The target is Activity-regulated cytoskeleton associated protein 1, or possibly just one domain of it. Its site is a helical surface with an acidic loop alongside, and the binder is a nanobody of 114 residues.

Target sequence: SGSGKPAYQIYMEFFQNKQDDHDPIDTFVIQKRALLAQLPSGRHDEETELDLLFGLLNIKYRKHISRHSVHTFKDLLEQGRIIEHNNQED

Starting nanobody: QVQLVESGGGLVQAEGSLRLSCLVSGDVSNILLMGWYRQAPGKQREFVARIEINGKIKYADSVRGRFTISKDNSKKTLYLQMGSLQPEDTAVYYCRLKGIRTYWGQGTQVTVSS

Modelled complex:
Amino acid sequence: SGSGKPAYQIYMEFFQNKQDDHDPIDTFVIQKRALLAQLPSGRHDEETELDLLFGLLNIKYRKHISRHSVHTFKDLLEQGRIIEHNNQED
Amino acid sequence: QVQLVESGGGLVQAEGSLRLSCLVSGDVSNILLMGWYRQAPGKQREFVARIEINGKIKYADSVRGRFTISKDNSKKTLYLQMGSLQPEDTAVYYCRLKGIRTYWGQGTQVTVSS
Repeated sequence: SGSGKPAYQIYMEFFQNKQDDHDPIDTFVIQKRALLAQLPSGRHDEETELDLLFGLLNIKYRKHISRHSVHTFKDLLEQGRIIEHNNQED
Repeated sequence: QVQLVESGGGLVQAEGSLRLSCLVSGDVSNILLMGWYRQAPGKQREFVARIEINGKIKYADSVRGRFTISKDNSKKTLYLQMGSLQPEDTAVYYCRLKGIRTYWGQGTQVTVSS
């Protein structure tokens, strides 16, 4: 269901903030997809949503994840989690 | 709507302790994480600590072992227990909540004198 906001306001909010240096990728993706869900159903397919989101990823992910290698949000999250795991220390 | 109000700041001597609080008011759904950032004069705002909805916690290296983040869901309050404070911890501390939207508090001043 829509929020009652015009689509342009939803897009403005969506693009307003890039992923913070310390936001986990799961959290970031959930937040951005929740914003897009306020649009009419079927406005964007998954590839389009990925195109909208990809440039907003923090550089620590974007420099290691090729847009070409990602076809679903599952792909994105799997790659992002690997990056997060590899960067964690005891 | 949603407001975050920090409190507990003040002047404290080096090696002292403070506990910051962040009261969440308003109807907040789908909280994903909460955290603390700080900004010293003339510097960029920097990460201090976060706690995710699943309980996972992360600290900045500069505060690890000295600060403890926690939350009390019944009071809708996020805490930062700061111990072994040093002059370099002097900053305005900001509460941050990430749900569908991201919210920031207005900040509370912490000043650590030598």

Numbering runs sequentially along each chain, without an antibody scheme. Every structure here is a prediction, and every verdict on binding is computed from those structures rather than measured.

At the outset, the nanobody's CDR1 and CDR3 meet the target helix bearing Thr27, Ile30 and Gln31. CDR2 and the framework face the target loop containing Asp20, His22, Asp23 and Pro24. All swaps are in the nanobody, and each mutant is built from the best design so far.

What happens with p.Leu33Trp/p.Arg101Lys? Leu33 in CDR1 rests against the target's Pro24 and Thr27, while Arg101 in CDR3 forms a salt bridge with the target's Glu13, close to the like charge of Lys5. This mutant is expected to be a much weaker binder, and it cannot be placed reliably. Lysine keeps the charge, so the bulky tryptophan is a natural suspect, but the swaps are not tested separately.

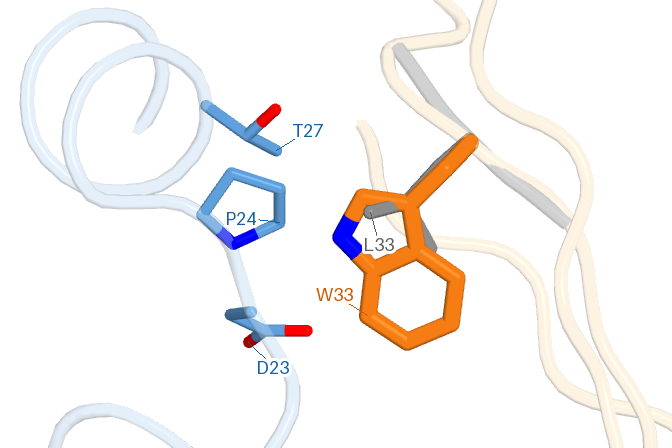
The p.Leu33Trp swap, laid onto the earlier pose near Asp23, Pro24 and Thr27, with the old side chain gray, the new one orange and target residues blue. In every panel, a dashed line is a polar contact in that particular model; the text counts only contacts that most of the models share.

How does p.Leu32Asp/p.Arg96Gly fare? Leu32 in CDR1 lies across the target's Thr27, Ile30 and Gln31, and Arg96 in CDR3 pairs with the charge of its Asp23. The calculation strongly disfavors the mutant and finds no dependable arrangement. Putting a charge at a hydrophobic contact and deleting a salt bridge could each be costly.

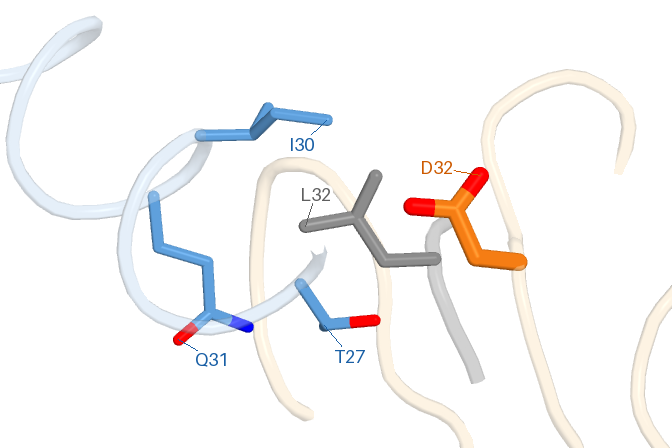
The p.Leu32Asp swap beside the target's Thr27, Ile30 and Gln31.

What does p.Leu33Gly do on its own, removing the side chain that meets the target's Pro24 and Thr27? The modelled interaction gets far weaker, and the binding position becomes uncertain. Leucine probably fills a space that glycine leaves empty, and glycine may also loosen CDR1.

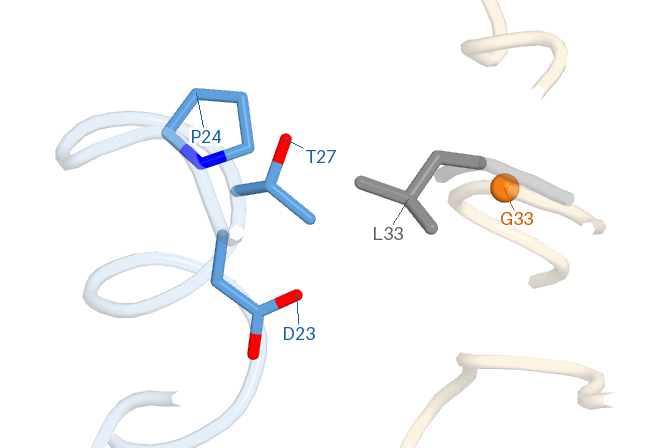
The p.Leu33Gly swap near the target's Asp23, Pro24 and Thr27.

What about p.Leu32Ala/p.Arg50Lys? Leu32 covers the target's Thr27, Ile30 and Gln31, and Arg50 in CDR2 leans on its Pro24. The pair is expected to reduce affinity sharply, with no trustworthy complex to inspect. Alanine has less reach and lysine lacks arginine's flat guanidinium group, so either might give up useful packing.

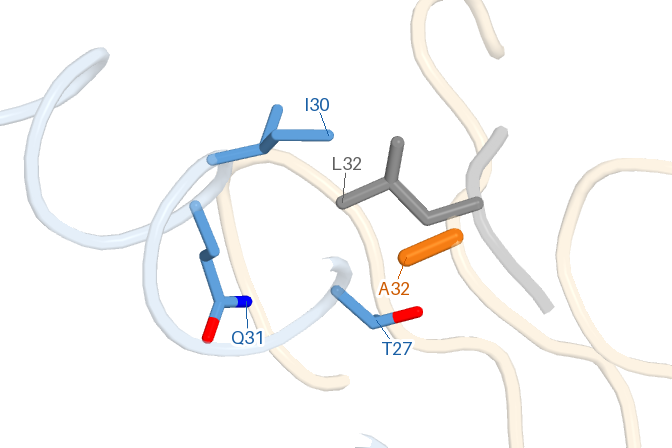
The p.Leu32Ala swap, overlaid on the earlier pose by the target's Thr27, Ile30 and Gln31.

Where does p.Leu33Tyr/p.Glu52Asp lead? Both Leu33 and Glu52, in CDR2, touch the target's Pro24, and the leucine also meets Thr27. This mutant is far inferior by the score, and its placement is unresolved. A larger ring and a shorter acid may together spoil the fit around the proline.

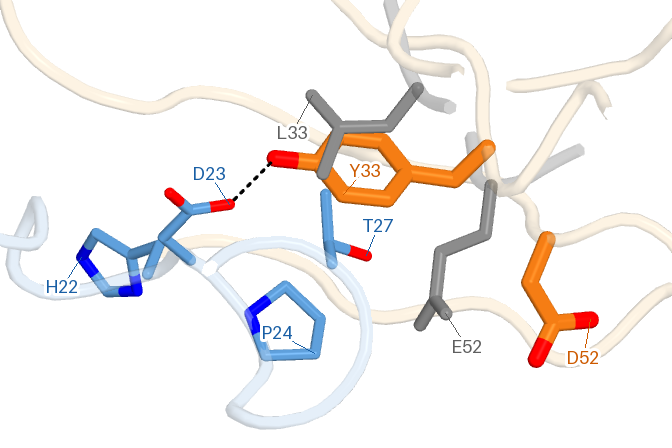
The p.Leu33Tyr/p.Glu52Asp swaps with the target's His22, Asp23, Pro24 and Thr27.

And p.Leu33Thr/p.Arg101Tyr, which replaces the leucine against the target's Pro24 and Thr27 and the arginine paired with its Glu13? A much weaker binder is expected, again without a reliable structure. Threonine is shorter and more polar than leucine, and tyrosine cannot form a salt bridge, but we cannot apportion the loss.

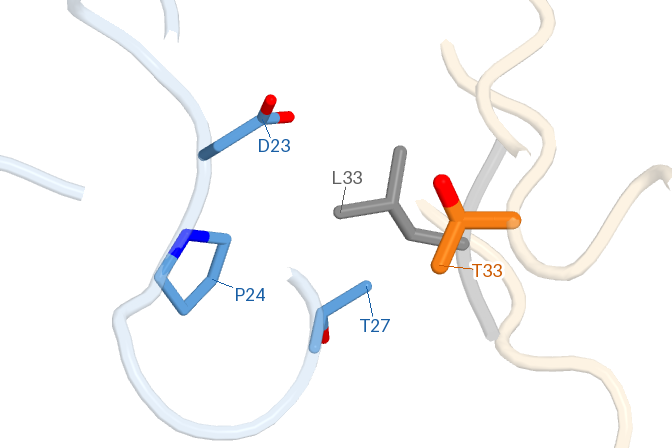
The p.Leu33Thr swap next to the target's Asp23, Pro24 and Thr27.

What comes of p.Lys98Tyr? Lys98 in CDR3 runs along the target's Asp23, Thr27 and Gln31, with a salt bridge to the aspartate and a hydrogen bond to the glutamine. The calculation favors this mutant, which becomes the best design so far. Tyr98 touches the same residues and still bonds to Gln31, although the salt bridge disappears, as does the bond from the nanobody's Thr102 to Gln31. This suggests that covering the helix matters more here than carrying a charge.

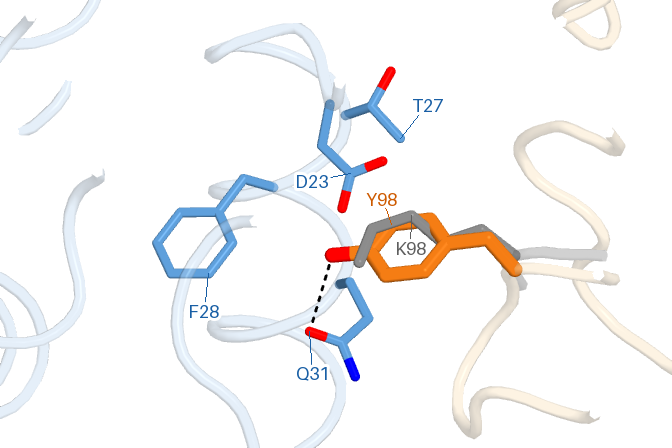
The p.Lys98Tyr swap among the target's Asp23, Thr27, Phe28 and Gln31.

With that tyrosine in place, what does p.Arg50Asn/p.Tyr98Asp bring? Arg50 sits against the target's Pro24, and Tyr98 against its Asp23, Thr27 and Gln31. The modelled interaction gets much weaker, and no convincing complex emerges. Both replacements are short and polar, and the new aspartate would lie near the target's own Asp23, so lost packing and repulsion are both plausible.

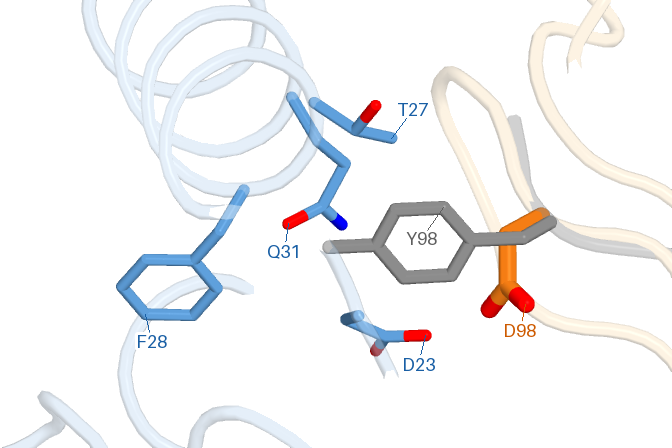
The p.Tyr98Asp swap, set on the earlier pose near the target's Asp23, Thr27, Phe28 and Gln31.

How does p.Arg50Tyr behave alone, putting a ring where arginine meets the target's Pro24? It is expected to reduce affinity greatly, and the nanobody's position is left in doubt. Arginine's length, flexibility and positive charge may all suit this acidic neighborhood, though no contacts are available to confirm it.

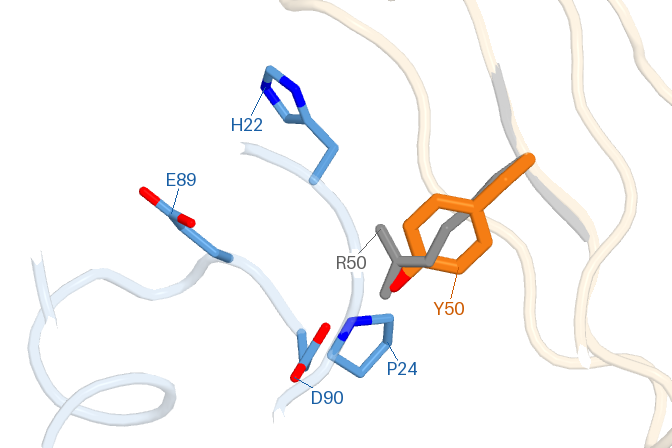
The p.Arg50Tyr swap, superimposed on the earlier pose with the target's His22, Pro24, Glu89 and Asp90.

What follows from p.Leu32Glu/p.Leu33Phe? In the best design so far, Leu32 contacts the target's Thr27, Ile30 and Gln31, while Leu33 touches Thr27. The mutant is inferior by the score, and the nanobody shifts. Glu32 touches and hydrogen-bonds to Thr27 but leaves Ile30 and Gln31, and Phe33 meets Pro24 instead of Thr27.

The framework moves too: Tyr37 trades its hydrogen bond to the target's Asp20 for bonds to Asp23 and the Asp21 backbone, and Arg45 pairs with Asp20. Meanwhile the nanobody's Arg50 leaves Pro24, and its Tyr98 loses the bond to Gln31. The new polar contacts apparently do not repay what is lost.

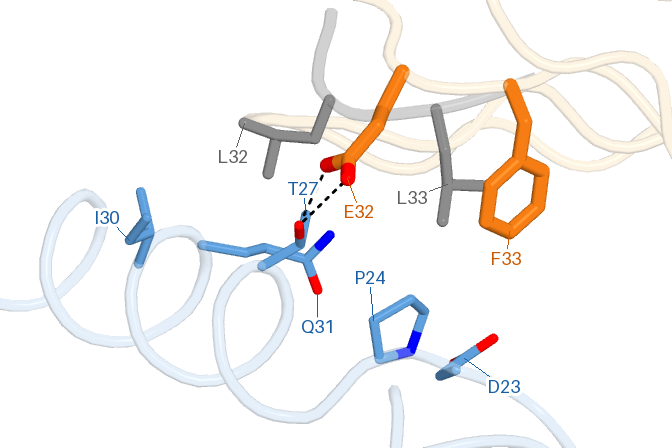
The p.Leu32Glu/p.Leu33Phe swaps facing the target's Asp23, Pro24, Thr27, Ile30 and Gln31.

What of p.Arg50His/p.Arg101His, where the arginines meet the target's Pro24 and Glu13, respectively? This mutant is heavily disfavored by the calculation, which cannot settle its placement. Histidine is shorter and mostly neutral. The result fits a preference for arginine at position 50, but says little about position 101 by itself.

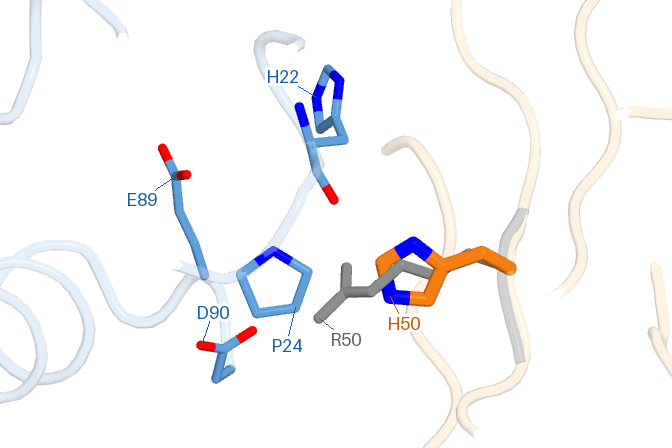
The p.Arg50His swap, laid over the earlier pose near the target's His22, Pro24, Glu89 and Asp90.

What does p.Tyr98Asp do by itself, replacing the ring against the target's Asp23, Thr27 and Gln31? We get what is expected to be a far weaker binder, with no credible docking. So this swap suffices for a large loss even with Arg50 intact, probably because it removes hydrophobic surface and brings negative charges together.

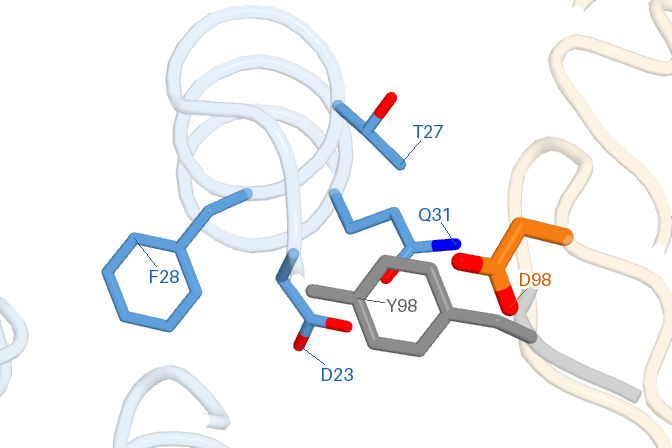
The p.Tyr98Asp swap beside the target's Asp23, Thr27, Phe28 and Gln31.

How does p.Leu33Tyr/p.Lys58Met turn out? Leu33 touches the target's Thr27, while Lys58 in CDR2 lies against its Glu89 and hydrogen-bonds to that residue's backbone. The modelled interaction gets weaker. Tyr33 bonds to Asp23, and Met58 only grazes Gln88. The nanobody's Ile100 gains contact with Ala34, but its backbone bond to Gln31 goes, as does Leu32's contact there. Loosening the hold on Gln31 or losing Glu89 could account for the decline.

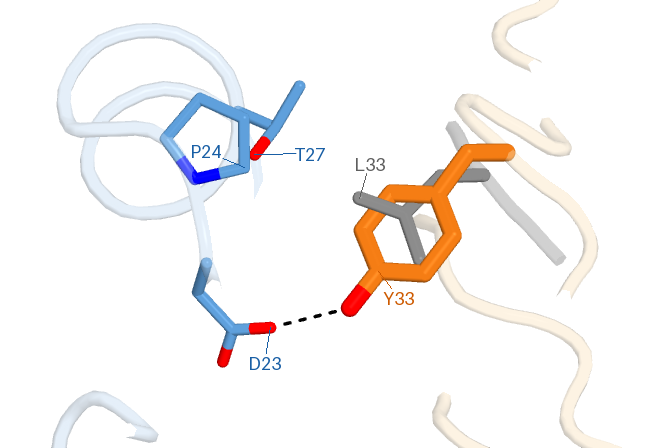
The p.Leu33Tyr swap with the target's Asp23, Pro24 and Thr27.

What happens in CDR3 with p.Ile100Leu/p.Arg101Leu? Ile100 touches the target's Leu35 and bonds to Gln31 through its backbone, while Arg101 pairs with Glu13 near Lys5. These swaps are expected to enhance affinity, and the mutant becomes the best design so far. Leu100 keeps its predecessor's contacts and adds Ala34, Leu101 rests against Glu13, and the nanobody's Arg50 gains a hydrogen bond to the backbone of the target's His22. Better hydrophobic coverage and relief from repulsion by Lys5 may outweigh the lost salt bridge, though neither swap can claim the credit alone.

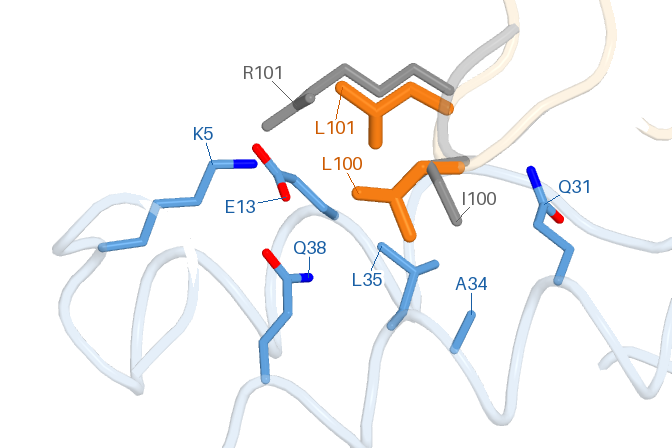
The p.Ile100Leu/p.Arg101Leu swaps among the target's Lys5, Glu13, Gln31, Ala34, Leu35 and Gln38.

What does p.Leu100Glu do, where leucine covers the target's Ala34 and Leu35 and its backbone bonds to Gln31? The calculation disfavors it by a wide margin. Glu100 forms a salt bridge with the target's Lys5 but gives up leucine's contacts. An exposed ion pair seems a poor exchange for a hydrophobic fit and a backbone hydrogen bond.

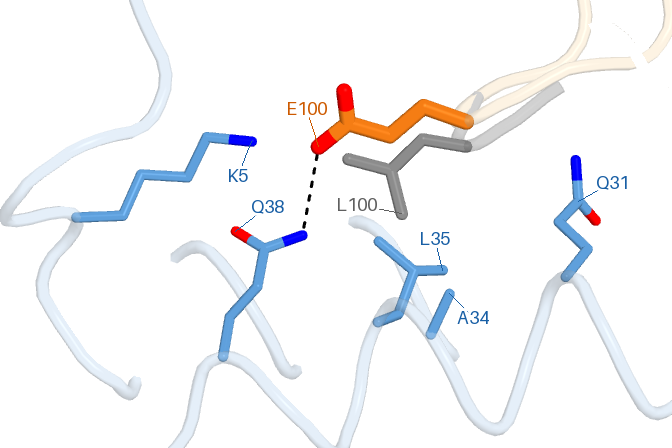
The p.Leu100Glu swap near the target's Lys5, Gln31, Ala34, Leu35 and Gln38.

And p.Tyr98Ile/p.Gly99Ala? Tyr98 spans the target's Asp23, Thr27 and Gln31, hydrogen-bonding to the glutamine, which Gly99 also engages through its backbone. This mutant is expected to be a much stronger binder and takes over as the best design so far. Ile98 sits against Thr27 and Gln31 without a hydrogen bond, and Ala99 keeps the backbone bond. The nanobody's Thr102 and the backbone of Leu101 now bond to Gln31, and its Glu52 again meets Pro24. A compact isoleucine and a less flexible alanine may together settle CDR3 around the glutamine, but their contributions cannot be separated.

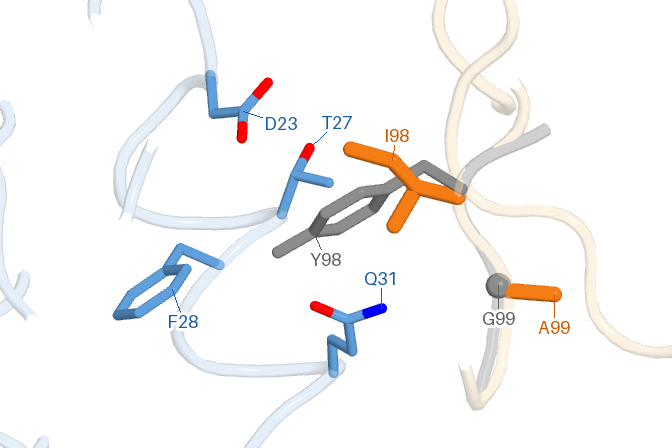
The p.Tyr98Ile/p.Gly99Ala swaps by the target's Asp23, Thr27, Phe28 and Gln31.

What is the effect of p.Arg96Asn/p.Ile98Thr? Arg96 makes the salt bridge to the target's Asp23, and Ile98 lies against its Thr27 and Gln31. The mutant is far inferior by the score and has no dependable placement. Asparagine removes the charge, while threonine keeps isoleucine's branching but is smaller and polar, so either could be responsible.

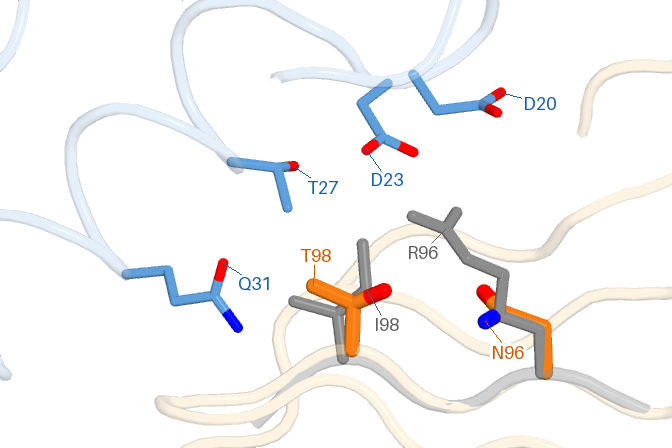
The p.Arg96Asn/p.Ile98Thr swaps, placed on the earlier pose with the target's Asp20, Asp23, Thr27 and Gln31.

The best design overall therefore carries p.Lys98Ile/p.Gly99Ala/p.Ile100Leu/p.Arg101Leu, all in CDR3. It is expected to be a far stronger binder than the starting nanobody, and its interface is predicted with confidence.

Final nanobody: QVQLVESGGGLVQAEGSLRLSCLVSGDVSNILLMGWYRQAPGKQREFVARIEINGKIKYADSVRGRFTISKDNSKKTLYLQMGSLQPEDTAVYYCRLIALLTYWGQGTQVTVSS

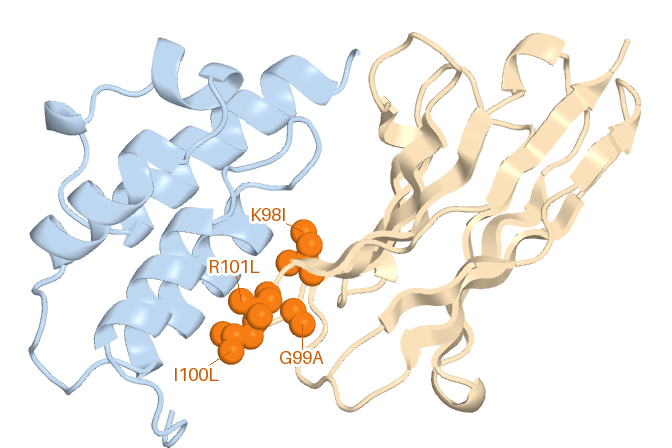
The whole final complex, with the target pale blue, the nanobody pale orange and side chains that differ from the start as orange spheres.

So what does this target want from a binder? Along its helical surface, the predictions favor aliphatic side chains: Leu32 and Leu33 over the target's Thr27 and its neighbors, Ile98 against Thr27 and Gln31, Leu100 over Ala34 and Leu35, and Leu101 beside Glu13. They also favor a CDR3 that hydrogen-bonds to the target's Gln31, here through Thr102 and the backbones of Ala99 and Leu101.

At the acidic loop, the predictions favor keeping the nanobody's Arg96 paired with Asp23 and its Arg50 against Pro24 and the His22 backbone, although Arg96 is only ever changed alongside another residue. The nanobody's Tyr37, Phe47 and Glu52 complete this side by meeting Asp20, His22 and Pro24, respectively.

The clearest things to avoid, each disfavored as a lone swap, are glycine at nanobody position 33, tyrosine at 50, aspartate at 98 and glutamate at 100. Aromatic rings at 33 and small or acidic residues at 32 also fare poorly, though always with a second swap. On this target, the predictions favor keeping hydrophobic cover and the bonds to Gln31 over trading them for a new salt bridge.